Designing a nanobody against a bacterial microcompartment protein

The target is a bacterial microcompartment domain-containing protein from a Poribacteria bacterium: MPIRVEIINAPTEGTIRRLCRRMRFSDQREREEILSRRWGAVALIQGQVAEIFAAADRAEKAADVVIHEIVGACPQHVVVMAIFGDTAAVQAAVQAALEEGR

The starting nanobody, numbered sequentially rather than by an antibody scheme, is: QVQLVESGGGVVQPGRSLRLSCAASGSGVRLLRMGWYRQAPGKQRELVASIDVADGATNYADSVKGRFTISRDNSKNTMYLQMNSLKPEDTAVYYCYAIVMIPYSEYYYSIYIYWGQGTQVTVSS

Predicted starting complex, target first:
């Protein structure tokens, strides 16, 4: 199953809040970081657990982005990650997530 | 939807050259990057070379640096891989790939990766 990607430029505050309600934070500071910044873009990447965790690691290594898992009622072994950053950083992160490293 | 068609593979002796090409077709898309992966029998797929469409920046695997050159025809959506000084270790199926942007609107788009069918390169006596 290929990784699915959707990218939202200039996400609304409502979009950010809805995403935050589906995230788990280690502390309140992490949550406030997401809610208080004006993000240039947010990308949603979806796929199988092992693939998506590896893809997210590649994305974090490739660009200055913040990544959080989106939790909820999902089909077995399917995971969604939200990638927050400026427009260029999110694009670079998604490209890295799609390319397989060797 | 994007289609990638590879050509130029074949059987050659060590030390010789081949030139691979990959033609991309599709409407309503914007190419971001193109490149080549290869996969030898029993091995994992590995990146060989890539080229960024916007600025022409290239990247090469260490094993092919100085021997392979990736380029793109500015007037066509066609990418080339010039493979010089071929070695038996270069024997593999070569796949071109393209990373494309598909816009839905001003605010919403997706990024996809597409793969070609593969072309066999065999370097042997």
């Amino acid at each position: 199953m290929p990784i699915r990607v959707e990218i939202i430029n200039a996400p609304t505050e409502g979009t950010i809040r809805r995403l935050c309600r589906r995230m788990r934070f280690s502390d309140q500071r992490e949550r406030e970081e997401i809610l208080s910044r004006r993000w240039g873009a947010v990308a949603l990447i979806q796929g199988q657990v092992a693939e998506i965790f590896a893809a997210a690691d590649r994305a974090e290594k490739a660009a200055d982005v913040v990544i959080h898992e989106i939790v909820g009622a999902c089909p077995q072994h399917v995971v969604v990650m939200a990638i927050f950053g400026d427009t260029a950083a999110v694009q670079a992160a998604v490209q890295a997530a799609l390319e397989e490293g060797r | 939807q994007v289609q990638l068609v590879e050509s130029g593979g074949g059987v050659v002796q060590p030390g010789r050259s081949l030139r691979l090409s990959c033609a991309a077709s599709g409407s309503g898309v914007r190419l971001l990057r193109m490149g080549w992966y290869r996969q030898a029998p029993g091995k994992q797929r590995e990146l060989v070379a890539s080229i960024d469409v916007a600025d022409g920046a290239t990247n090469y695997a260490d094993s092919v640096k100085g021997r392979f050159t990736i380029s793109r025809d500015n007037s066509k959506n066609t990418m080339y891989l010039q493979m010089n000084s071929l070695k038996p270790e270069d024997t593999a199926v070569y796949y071109c790939y393209a990373i494309v942007m598909i816009p839905y609107s001003e605010y919403y788009y997706s990024i996809y990766i597409y793969w070609g069918q593969g072309t066999q390169v065999t370097v042997s006596s």

Every structure and outcome here is a computed view of the interface, not a laboratory finding.

Is any binding penalty predicted from M101K in the binder's CDR3? None; it is a bonus. Methionine and lysine both only graze target Q91, so the contacts do not explain the gain. M101K joins the current lead.

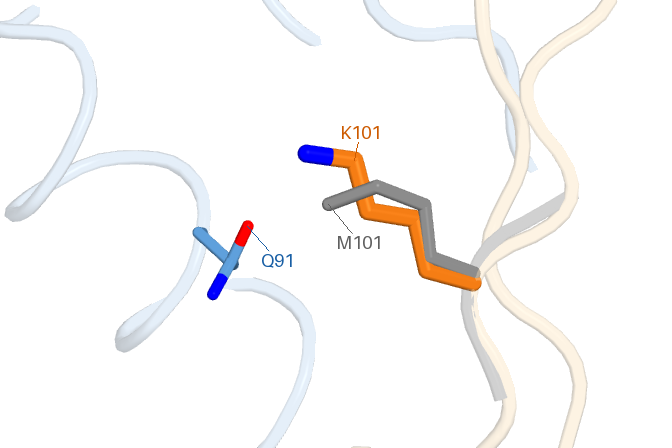
M101K near target Q91, with the old side chain gray, the new one orange and the target blue. Only one of the repeated predictions is pictured each time, with dashes for its possible hydrogen bonds; the text goes by what most predictions agree on, which may be fewer bonds.

Could Y97V+I113F, both in CDR3, give the binder a tighter hold? No, the predicted hold is far looser. Binder F113 rests against target L98 and E99, where isoleucine only brushed L98. But V97 loses the tyrosine's hydrogen bond and packing with target E99, and binder R33 stops packing there too. These losses may outweigh the added contact.

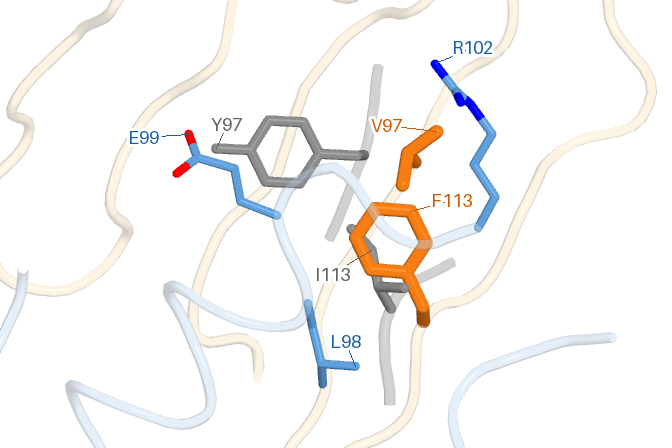
Y97V+I113F with target L98, E99 and R102.

Does R33Y+Y104R improve recognition of the target? No, predicted recognition worsens sharply. In the current lead, CDR1 residue R33 forms a salt bridge with target E99, while CDR3 residue Y104 skims target E6. The variant cannot be placed reliably, so losing the charge pair is only a plausible cause.

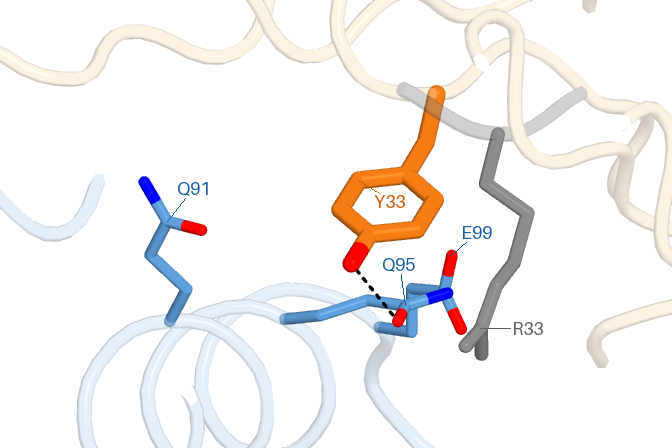
R33Y with target Q91, Q95 and E99.

Is Y109W predicted to improve on the current lead? No, it is a step backward. This CDR3 position keeps its backbone hydrogen bond to target I7 and its packing against I7 and N9. Tryptophan adds a hydrogen bond to target N9, and both it and binder I111 now meet target Q91. The added contacts leave the decline unexplained.

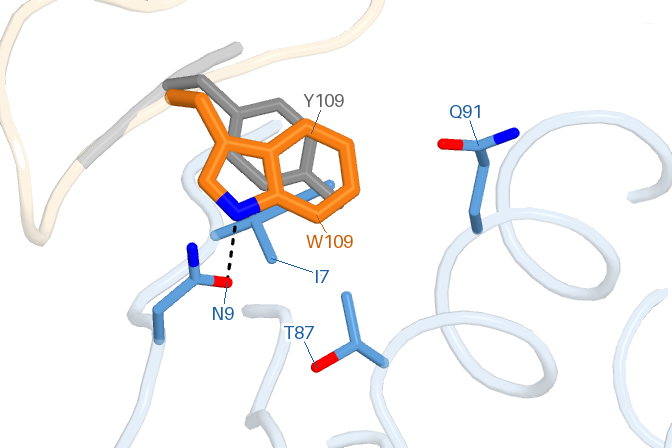
Y109W with target I7, N9, T87 and Q91.

Is there any binding penalty from Y97L? Yes, a predicted penalty. Leucine has no hydroxyl to offer target E99 and makes no lasting target contact. Binder R33 again loses its packing against E99, and a new salt bridge from framework R45 to target E100 does not compensate. This round isolates Y97 and suggests that its reach and hydrogen bond matter.

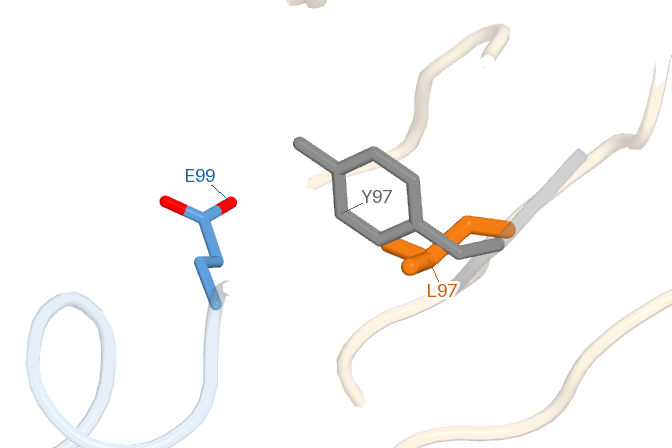
Y97L with target E99.

Could Y97K+S110F tighten the hold? No, the modelled hold is much looser, and no dependable pose emerges. Y97's bond to target E99 goes, as does the CDR3 serine that hydrogen-bonds to the backbone of target V5. Lysine can pair with glutamate in principle, but this round cannot separate its effect from the phenylalanine's.

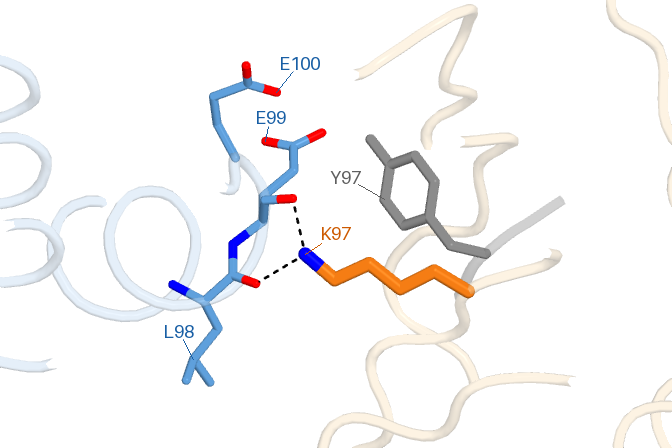
Y97K with target L98, E99 and E100.

Does Y109T+S110G confer better recognition? No, it is predicted to be far worse, with the binder's placement uncertain. Threonine lacks the ring that lies against target I7 and N9, and glycine has no side chain to offer target V5. Glycine may also make this stretch of CDR3 too flexible to pair well with the target strand.

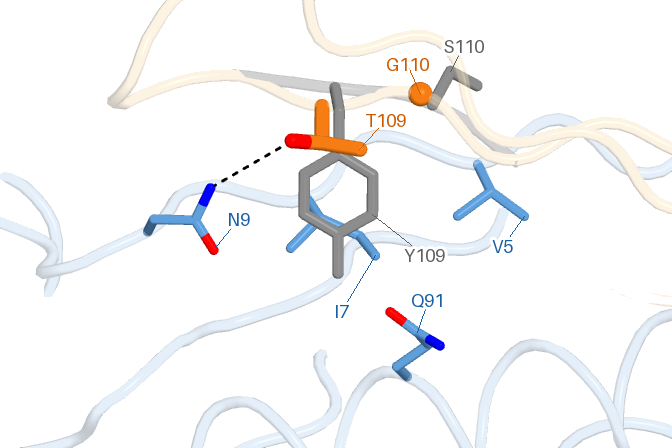
Y109T+S110G with target V5, I7, N9 and Q91.

Would L32F+S110N be expected to beat the current lead? No, it is a large step backward. CDR1 residue L32 normally leans on Q91 and Q95 of the target helix, while binder S110 bonds to the strand at target V5. Both replacements add bulk, but without a trustworthy pose, crowding remains a guess.

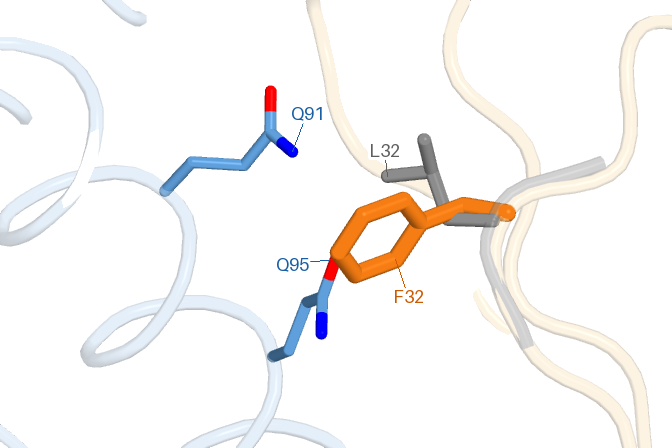
L32F with target Q91 and Q95, the variant laid onto the earlier design's pose.

Does I99G+Y108R carry a binding penalty? Yes, one is predicted. In CDR3, position 108 trades packing against target I8 for a salt bridge with target E6, while position 99 leaves target E99 and merely brushes Q95. Binder R33 shifts its packing from target E99 to Q95, adding a backbone hydrogen bond, and I111 gains target Q91. However, binder L32 and Y107 lose their packing against target Q95 and A10, respectively. The lost packing may be worth more than the new contacts.

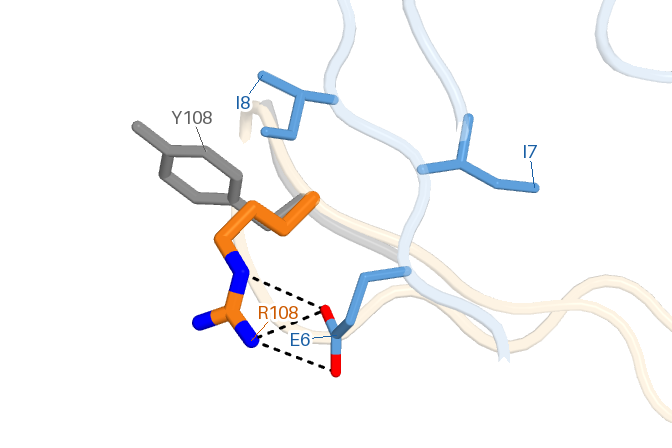
Y108R with target E6, I7 and I8.

Could Y108R+I113F strengthen the binder's grip? No, the predicted grip is far weaker. Binder R108 again swaps target I8 for a salt bridge with E6, and F113 spreads across target L98, E99 and R102. Binder R33 loses its packing against E99. Either replacement could be responsible, but an extra salt bridge evidently guarantees nothing.

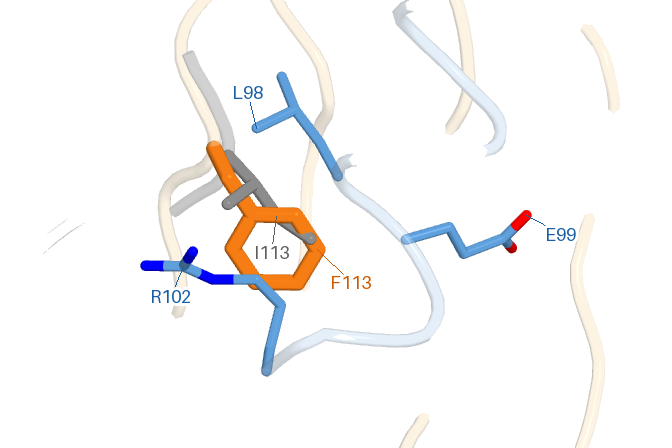
I113F with target L98, E99 and R102.

Does I99L+I111P improve recognition? No, computed recognition falls steeply, leaving no credible pose. In the current lead, I99 lies against target E99, and CDR3 residue I111 sits among target I7, V94 and L98, spanning strand and helix. Proline probably fills that hydrophobic patch poorly and may distort the backbone, though leucine could contribute too.

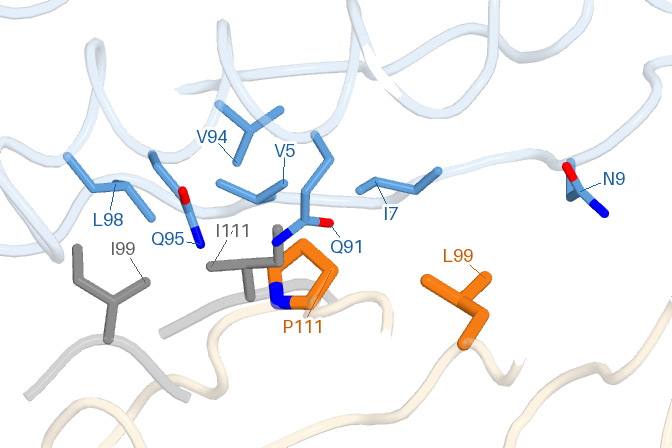
I99L+I111P with target residues including I7, V94, Q95 and L98.

Is R33Y+Y107R predicted to be an advance? No, it is a major setback, with no reliable placement. CDR3 residue Y107 ordinarily pairs its backbone with target N9 and rests against A10. Its ring is now gone, along with the positive charge facing target E99. Both variants containing R33Y fare badly, which casts suspicion on that replacement without isolating it.

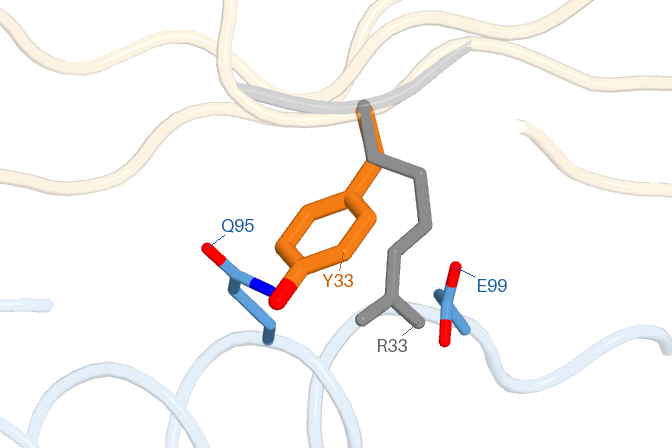
R33Y with target Q95 and E99, the variant laid onto the earlier design's pose.

Any binding penalty from Y109L+S110I? Yes, a heavy one is predicted, and the pose is uncertain. Leucine replaces the ring lying along target I7 and N9, and isoleucine's side chain cannot hydrogen-bond to the backbone of target V5. Hydrophobic bulk alone seems not to satisfy this strand.

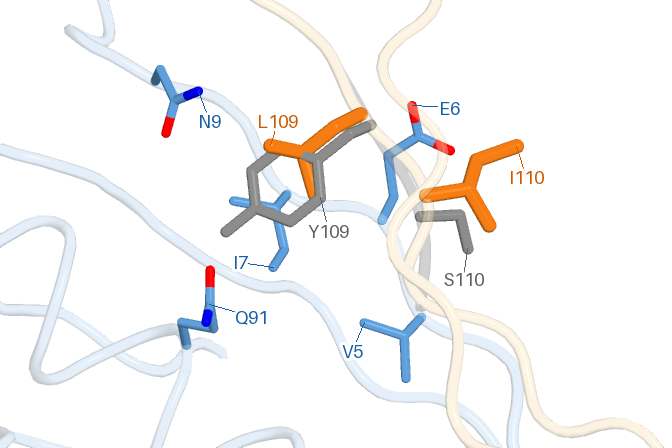
Y109L+S110I with target V5, E6, I7, N9 and Q91.

Could R33K+Y112V give the binder a tighter hold? Yes, the predicted hold is tighter. Binder K33 keeps the salt bridge to target E99 without arginine's packing, suggesting that charge is the important feature. CDR3 position 112 only grazes target L98 before and after, while binder I111 gains contact with target Q91. Neither replacement can take sole credit, and both join M101K in the current lead.

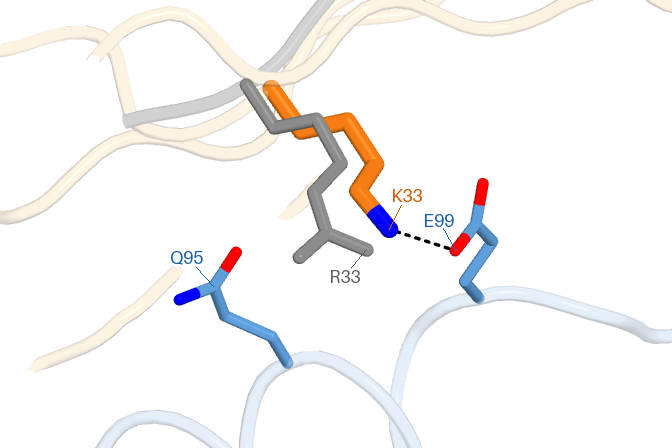
R33K with target Q95 and E99.

Does S110W confer improved recognition? No, modelled recognition is far worse, and the binder cannot be placed with confidence. Here the serine that bonds to the backbone of target V5 is replaced alone. Since glycine, asparagine, isoleucine and phenylalanine also appear here in poor variants, the position probably needs both small size and a hydroxyl.

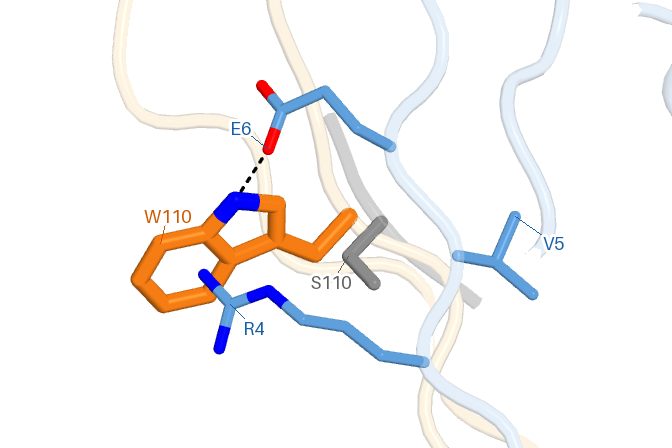
S110W with target R4, V5 and E6.

Is I111M+V112M predicted to improve on the current lead? Yes, it is an improvement. Binder M111 keeps target Q91, V94 and L98 and trades I7 for Q95, while binder Y109 stops packing against target N9. Binder position 112 still only skims target L98. Flexible methionine at 111 may fit the helix better, although the two replacements are not tested apart. Both are kept.

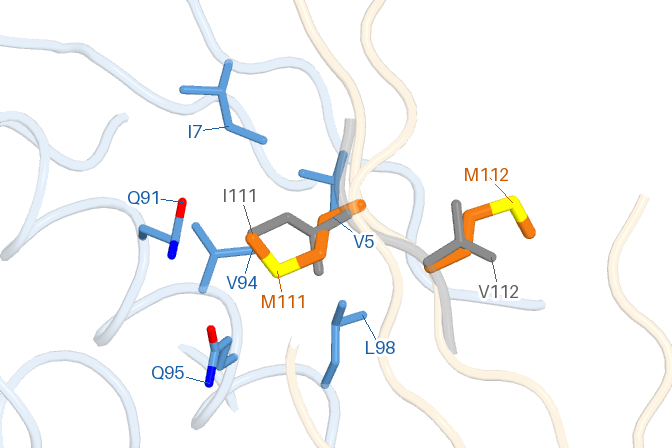
I111M+V112M with target residues including I7, Q91, V94, Q95 and L98.

The best design overall carries R33K+M101K+I111M+Y112M and is predicted to be far better than the start, with a confidently modelled interface: QVQLVESGGGVVQPGRSLRLSCAASGSGVRLLKMGWYRQAPGKQRELVASIDVADGATNYADSVKGRFTISRDNSKNTMYLQMNSLKPEDTAVYYCYAIVKIPYSEYYYSMMIYWGQGTQVTVSS

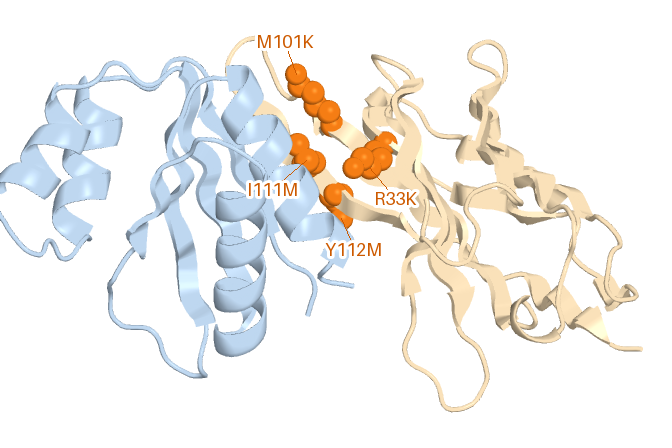
The final complex, with the target pale blue, the binder pale orange and the side chains that differ from the start as orange spheres.

The predictions favor a binder that engages the target's strand and helix together. Along the strand, binder Y107 and Y109 pair their backbones with target N9 and I7, the tyrosines at 107 to 109 cover target A10, I8 and I7, and a small hydroxyl side chain at 110 bonds to target V5. Binder Y104 adds a hydrogen bond to target E6. On the helix, target E99 is best met by a positive charge at binder position 33 and a tyrosine at 97. Nonaromatic hydrophobic side chains at binder positions 32, 99, 111 and 113 cover the helix from target Q91 to E99.

The predictions disfavor leucine at binder position 97 and tryptophan at 109 or 110. Less certainly, because these come only in pairs, they discourage tyrosine at 33, arginine at 108, proline at 111 and phenylalanine at 113. Preserving the central contacts appears to matter more than adding new ones.